Biochemist: The target is ComFB, a competence protein from Cyanobacteriota, or possibly one domain of it, and the binder is a 74-residue minibinder.

Target: MLNRNSSSPKVYHNVIELLVTEEVQEQLKKVPHNLQPYIEPVEVATYALNRLPALYASSEEGQKRQLKYARQQLQEQITLAVRQGIMAVQRDPIRNSTPLSWISDDRLEAAQRALEALRLVLNRPDLSWETLVPVVRQALYKAARKQKH

Starting binder: SSFDDFSEEEKILYEALAEAFAYMKPDEETLLELYDLYKIFGFSEEEIWELLFLQKAGNYEEFQKKFLELVARN

Folding the sequences together gives this model.
Amino acid sequence: MLNRNSSSPKVYHNVIELLVTEEVQEQLKKVPHNLQPYIEPVEVATYALNRLPALYASSEEGQKRQLKYARQQLQEQITLAVRQGIMAVQRDPIRNSTPLSWISDDRLEAAQRALEALRLVLNRPDLSWETLVPVVRQALYKAARKQKH
Amino acid sequence: SSFDDFSEEEKILYEALAEAFAYMKPDEETLLELYDLYKIFGFSEEEIWELLFLQKAGNYEEFQKKFLELVARN
């Protein structure tokens, strides 16, 4: 007699969830341990999943193919989305008040002097807060070549 | 190596970077750019996360101290 209930109910799941879970755990290991309590892994995974393509499977064969494809073609996107999630979902240190506005004024003056010093040292009189990171990247590249001597 | 081994131009550069990076309040896109920049500096992944969290928290003085310590190690 054939037992119909030996067949599992048809289920489907997004195989990207498996890879995101793995990646969240791997990246959280690299976060300093005193900061890990401020990062909820489920929130990181949720953030990442909402920014990744879904790859559904409803059979073991389909799951194997989709996982192989995702590891080969999507791992960089998964890594980036999880990294963004860690940056986005950090809880308490960012949600503290902003009580230091008077200190911000002192910092503003020092920061403006620092930006001007960078314009001179990097020979980039057009350097702005918006271009700071890319300009510094270019300068590091140039300095690395100079140090070869 | 130590910070004192840098040329005067390099010292001015790194001190100005520490000040400017400590002041900036990076959004998520800028944090991603900073992550990649800190990899070019040769910092470990744990060190990068520490710097980024200090910047996001606005922990100005601890960021400057840590950043200068890390660049001097190289």

What does the site look like?

Structural biologist: It is mostly helical. Hydrophobic target residues such as M87, L118, W129 and V136 lie among polar and basic ones, including K30, Q84, Q90 and R137. All structures and shifts in binding here are computed, not measured. Each candidate changes the binder and is compared with the template, the best design so far.

Biochemist: What does E45->D do?

Structural biologist: Predicted binding is about the same. In the binder's third helix, either acid forms a salt bridge with target K30, so the shorter reach appears sufficient. The template stays.

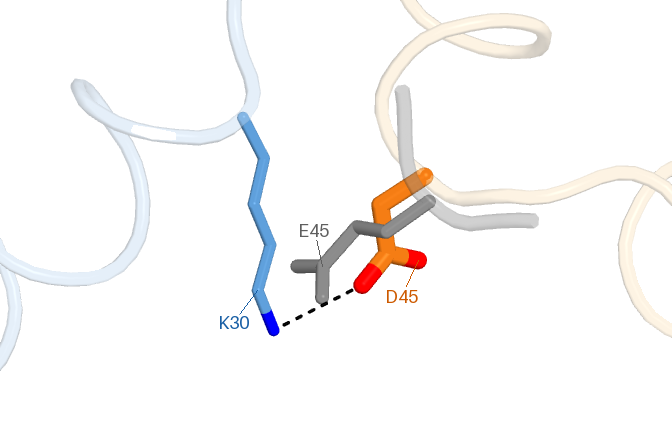
E45->D beside target K30, with the old side chain gray, the new one orange and target residues blue. Throughout, dashed lines are the polar contacts of just the one model drawn; the text counts only contacts that most of the models share.

Biochemist: And E28->D, in the loop before the second helix?

Structural biologist: It is level by the score, and is not kept. Glutamate rests against target A88, while aspartate only grazes M87 and A88. That contact seems to matter little here.

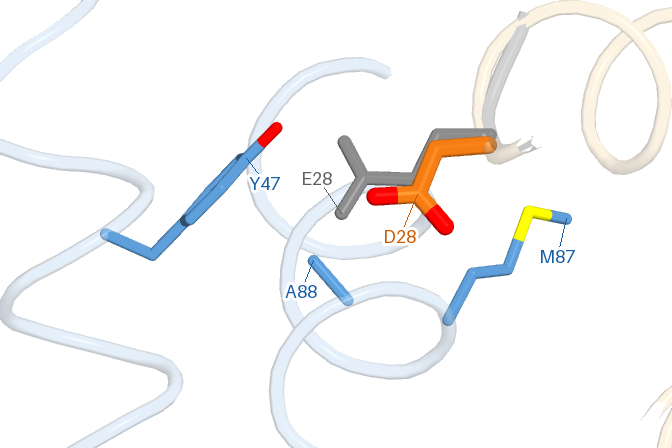
E28->D with target Y47, M87 and A88.

Biochemist: What about E9->L, in the first helix?

Structural biologist: The predicted effect is neutral. Leucine packs against target V121, which glutamate hardly reaches, but the added hydrophobic contact earns it no place in the template.

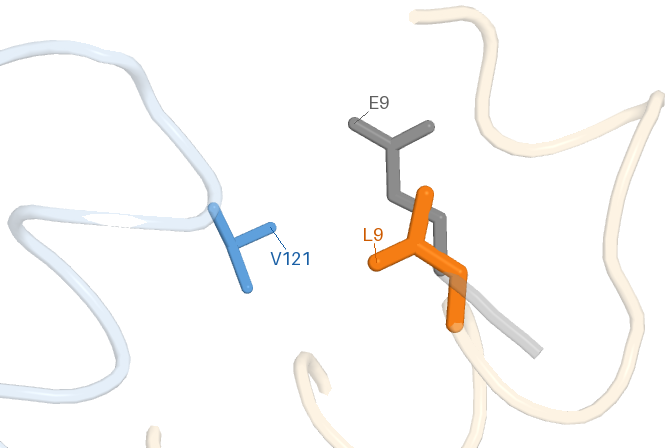
E9->L beside target V121.

Biochemist: Further along that helix, L17->W?

Structural biologist: Predicted binding is essentially unchanged. Tryptophan keeps leucine's contacts with target L118 and V136 and adds L140. However, binder A16, E19 and A20 lose contacts, so gains and losses may cancel. Leucine stays.

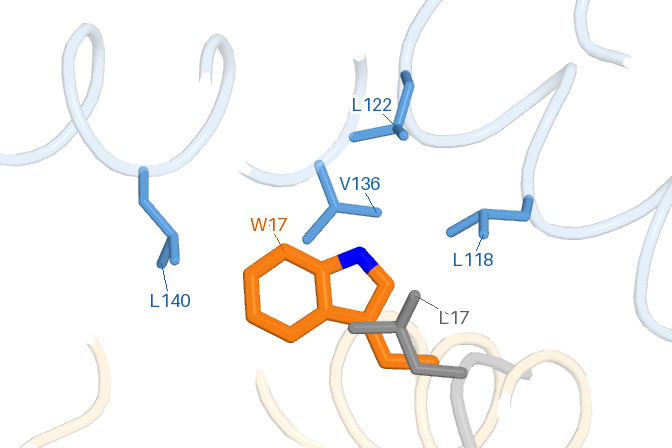
L17->W among target L118, L122, V136 and L140.

Biochemist: How does L31->V fare, in the second helix?

Structural biologist: Predicted binding is stronger. Leucine touches target M87, whereas valine touches both M87 and Q84. Binder E28 now lies against target Y47 and makes a backbone hydrogen bond to Q84. The smaller side chain probably lets this corner settle closer. This becomes the template.

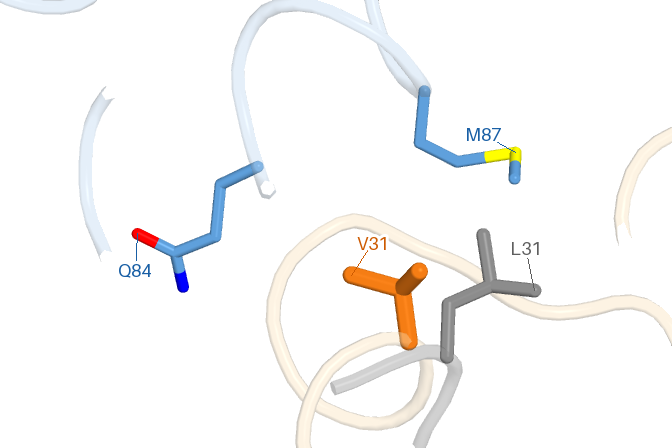
L31->V with target Q84 and M87.

Biochemist: What comes of A16->E + P26->A + L37->S + F53->H?

Structural biologist: Predicted binding is much weaker, and the binder shifts. Binder F53 fills a largely hydrophobic patch that includes target V31, L35, I39 and I86; histidine retains only L35 and a hydrogen bond to Q90. Serine gives up leucine's hold on target V133, V136 and R137, glutamate loses A114, and the loop alanine makes only glancing contact. Lost hydrophobic packing is a likely cause, though no single change can be blamed.

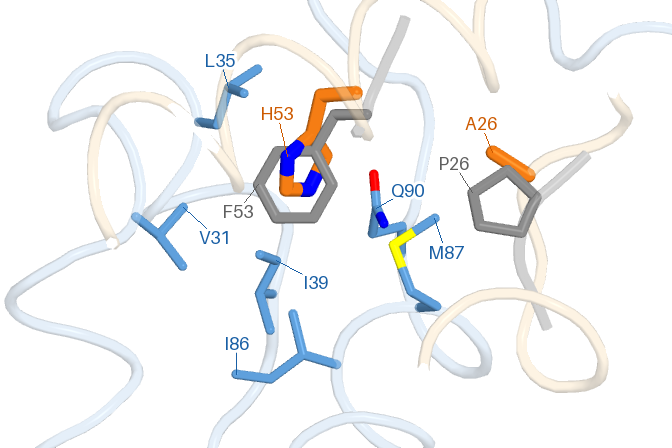
F53->H + P26->A with target V31, L35, I39, I86, M87 and Q90.

Biochemist: And E28->D + Y35->F + I40->L + E45->D?

Structural biologist: That candidate is superior by the score, and all four changes enter the template. Binder D28 hydrogen-bonds to target Y47 and packs against Q84 and A88. In the second helix, phenylalanine keeps tyrosine's contact with target R83, while leucine holds R137 and trades L140 for Y141. Binder D45 preserves the salt bridge, and E46 gains a backbone hydrogen bond to target K30. Both aspartates are neutral alone in the starting design, so the benefit may come from the other changes or from the combination.

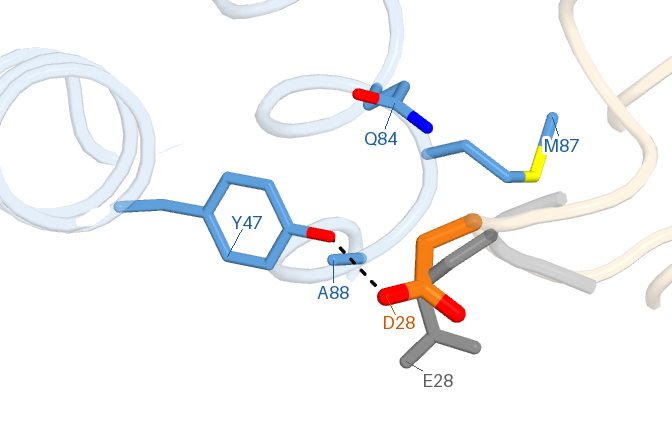
E28->D with target Y47, Q84, M87 and A88.

Biochemist: What happens with L17->V + F35->L + A57->M + Y60->L?

Structural biologist: The predicted effect is negative, and the pose moves. Valine exchanges target L118 for L140. The leucines replacing the aromatic rings lose steady contact with target R83 and R107, perhaps because flat rings lie better along arginine. Methionine reaches target P41 and V42, but alanine's backbone hydrogen bond to S97 is gone.

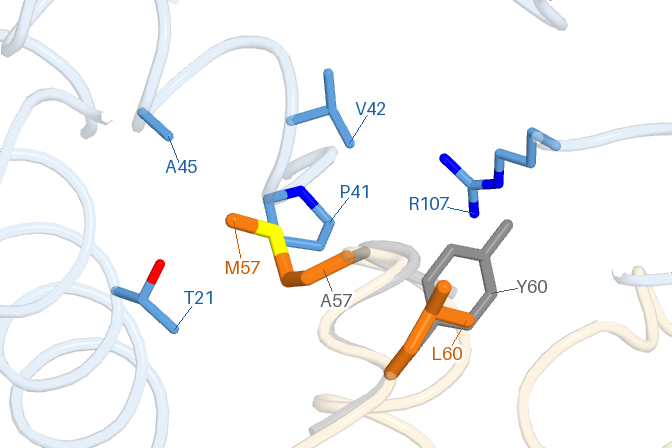
A57->M + Y60->L with target P41, V42 and R107, the old binder laid onto the new pose.

Biochemist: How about A20->W + V31->Y + F53->V + N59->L?

Structural biologist: It is far inferior by the score, with no reliable placement on the target, so new contacts cannot be read. In the template, binder A20 sits against target W129 and binder V31 against Q84 and M87, where large rings might crowd. Valine at 53 could underfill phenylalanine's patch. Binder N59, in a loop, has no steady contact to lose.

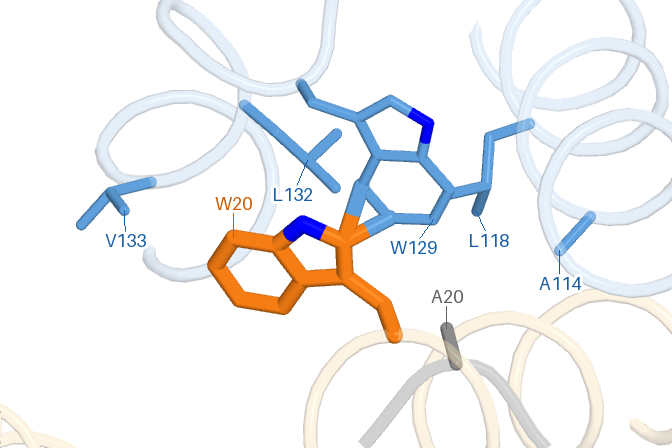
A20->W with target A114, L118, W129, L132 and V133.

Biochemist: What does K56->G do, in the third helix?

Structural biologist: Predicted binding is far weaker. Lysine lies along target M87 and Q90 and hydrogen-bonds to the backbone of both, while glycine merely brushes I94. Contacts from the binder's first helix disappear too. Lysine looks like an anchor, although glycine may also loosen its helix.

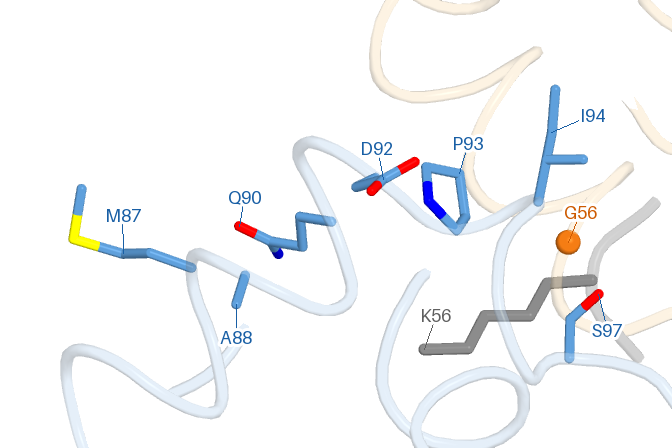
K56->G with target M87, Q90 and I94.

Biochemist: And L13->F + L17->H + M24->L + F53->N?

Structural biologist: The predicted effect is strongly negative, with a displaced binder. Phenylalanine at 13 spreads from target V121 onto L118, L122, V136 and L140. But histidine scarcely meets L118 and V136, leucine at loop position 24 slackens on V133, and asparagine abandons the L35 and I39 patch. Polar groups facing hydrophobic surfaces plausibly outweigh the added packing.

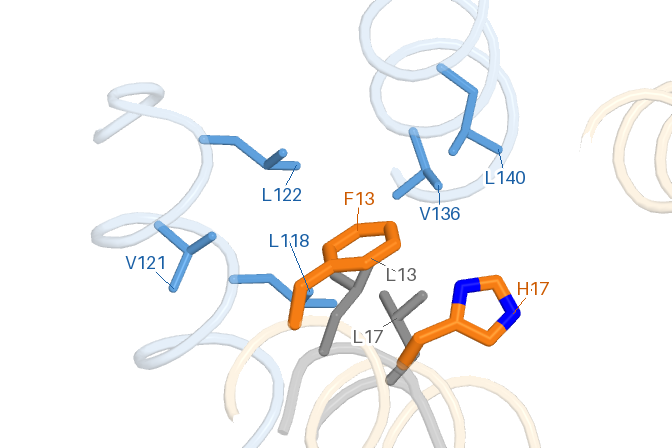
L13->F + L17->H among target L118, V121, L122, V136 and L140.

Biochemist: Where does E19->N + E50->Q + F53->I + K56->R land?

Structural biologist: Below the template: predicted binding is weaker. Asparagine loses target A110 and isoleucine loses I39, while glutamine packs more closely on P32. Arginine lacks lysine's backbone hydrogen bonds and brings its positive charge near target R91, which may be repulsive.

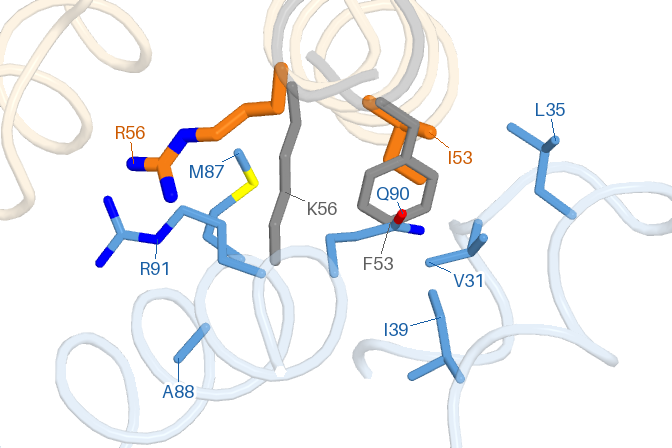
K56->R + F53->I with target L35, I39, M87, Q90 and R91.

Biochemist: What about M24->G + E33->T + F35->Q + K56->H?

Structural biologist: Predicted binding is much weaker, and no dependable pose emerges. The changes remove the methionine on target V133, the ring on R83 and the lysine bonded to M87 and Q90, along with a glutamate that only skims V133. Their separate costs are unknown.

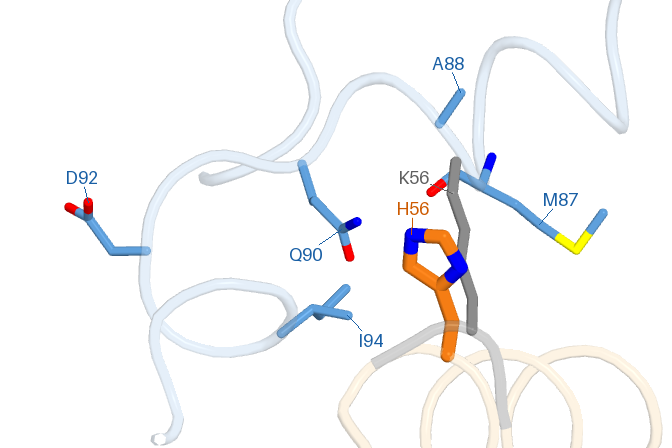
K56->H with target M87, A88, Q90, D92 and I94.

Biochemist: And L13->I + F41->Y + D45->Y + Y60->S?

Structural biologist: It falls far below the template by the score, and its position is uncertain. Tyrosine at 45 cannot form the salt bridge to target K30, and serine removes the ring on R107. The other changes put a hydroxyl where phenylalanine meets target V136 and L140, and reshape the side chain facing V121. Any of these could contribute.

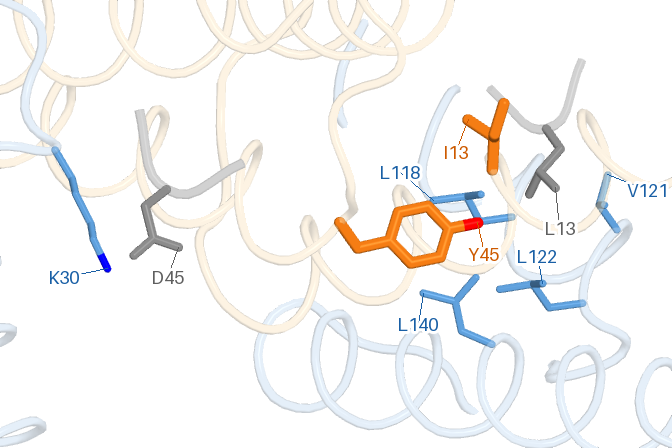
L13->I + D45->Y with target K30, L118 and V121, the variant laid onto the template's pose.

Biochemist: How does L17->V + E19->I + L37->F + K56->L do?

Structural biologist: The predicted effect is large and negative. Valine loses target L118 and isoleucine loses A110, though valine and phenylalanine both reach L140. Leucine at 56 still packs on target M87 and Q90, and adds R91, but its side chain cannot hydrogen-bond. This suggests, without isolating it, that packing alone cannot replace lysine.

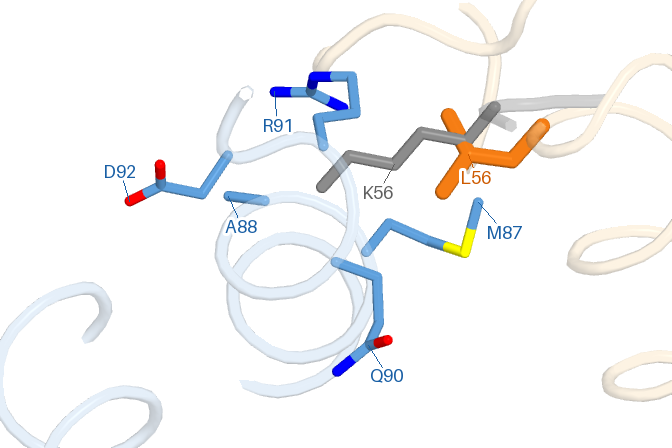
K56->L with target M87, Q90 and R91.

Biochemist: What does D45->S do?

Structural biologist: Predicted binding is weaker. Serine still touches target K30, but the salt bridge is gone. Since glutamate and aspartate perform alike here, charge appears to matter more than length.

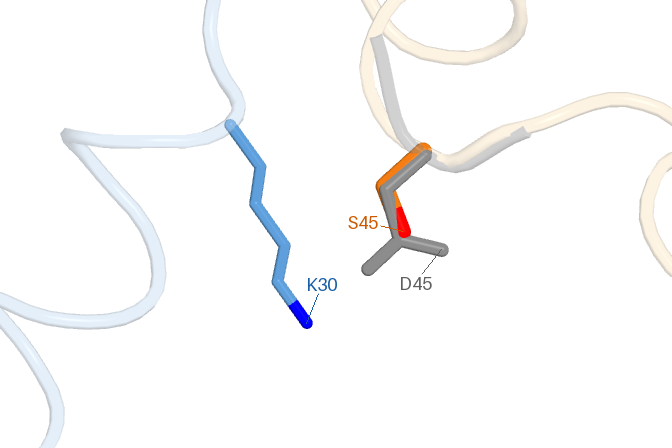
D45->S beside target K30.

Biochemist: And L34->I + L37->I + S44->T + K56->R?

Structural biologist: That candidate is greatly inferior by the score. Both isoleucines retain the leucines' contacts around target V133, and loop position 44 stays clear of the target. Arginine keeps the hydrogen bond to target M87 but not Q90, and binder L40, F41 and E46 lose contacts. These modest differences do not fully explain so large a drop.

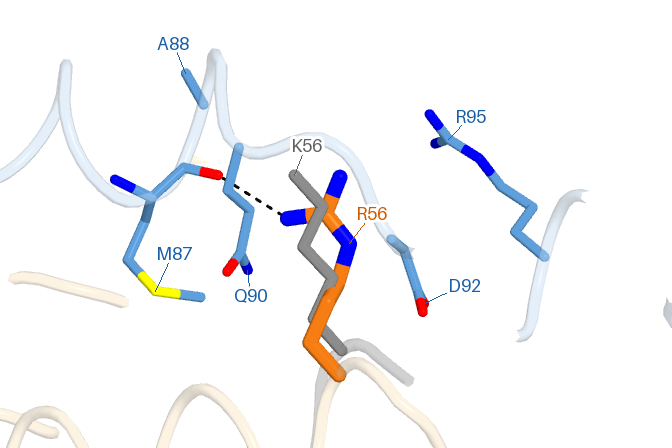
K56->R with target M87, Q90, D92 and R95.

Biochemist: What comes of L13->K + L17->I + V31->L + D45->Q?

Structural biologist: Its predicted effect is negative. Lysine sets a charge beside hydrophobic target V121, isoleucine loses L118, leucine loses Q84, and glutamine touches K30 without a salt bridge. The last two agree with the single changes at those positions, though their shares here are unresolved.

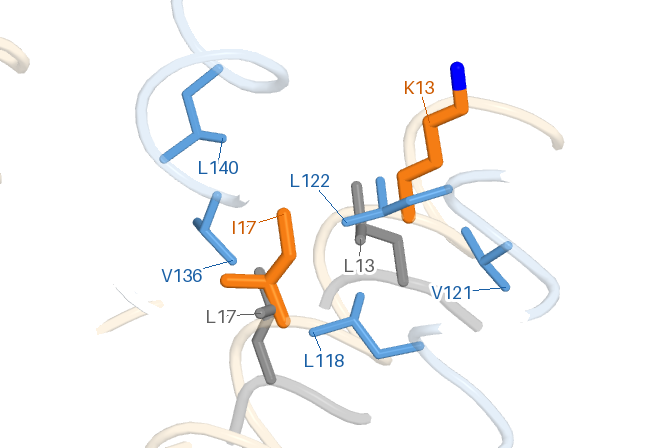
L13->K + L17->I among target L118, V121, L122, V136 and L140.

Biochemist: Which design is best overall?

Structural biologist: The template carrying E28->D + L31->V + Y35->F + I40->L + E45->D. Its predicted binding is far stronger than the starting design's, and its interface is modelled with confidence.

Final binder: SSFDDFSEEEKILYEALAEAFAYMKPDDETVLELFDLYKLFGFSDEEIWELLFLQKAGNYEEFQKKFLELVARN

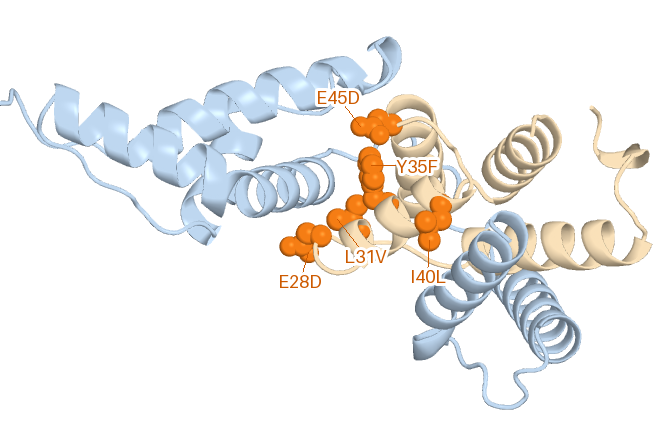
The final complex, with the target pale blue, the binder pale orange and side chains that differ from the start as orange spheres.

Biochemist: So what does this target want from a binder?

Structural biologist: The clearest preferences in the predictions are lysine at binder position 56, bonding to the backbone of target M87 and Q90; an acid at 45, pairing with target K30; and valine rather than leucine at 31, against target Q84 and M87.

Less directly, they favor hydrophobic side chains at binder positions 13, 17, 37 and 41, covering the target surface from L118 to L140, and a small residue at 20 against target W129. Aromatic rings appear to suit 53, on target L35 and I39, and 35 and 60, along target arginines. Binder D28 and L40 belong to the favored combination, without individual credit.

The predictions argue against removing that lysine or the negative charge at 45, and more tentatively against polar replacements on the hydrophobic patches. Extra bulk for its own sake brings no predicted gain at 17, where one added contact comes with losses nearby.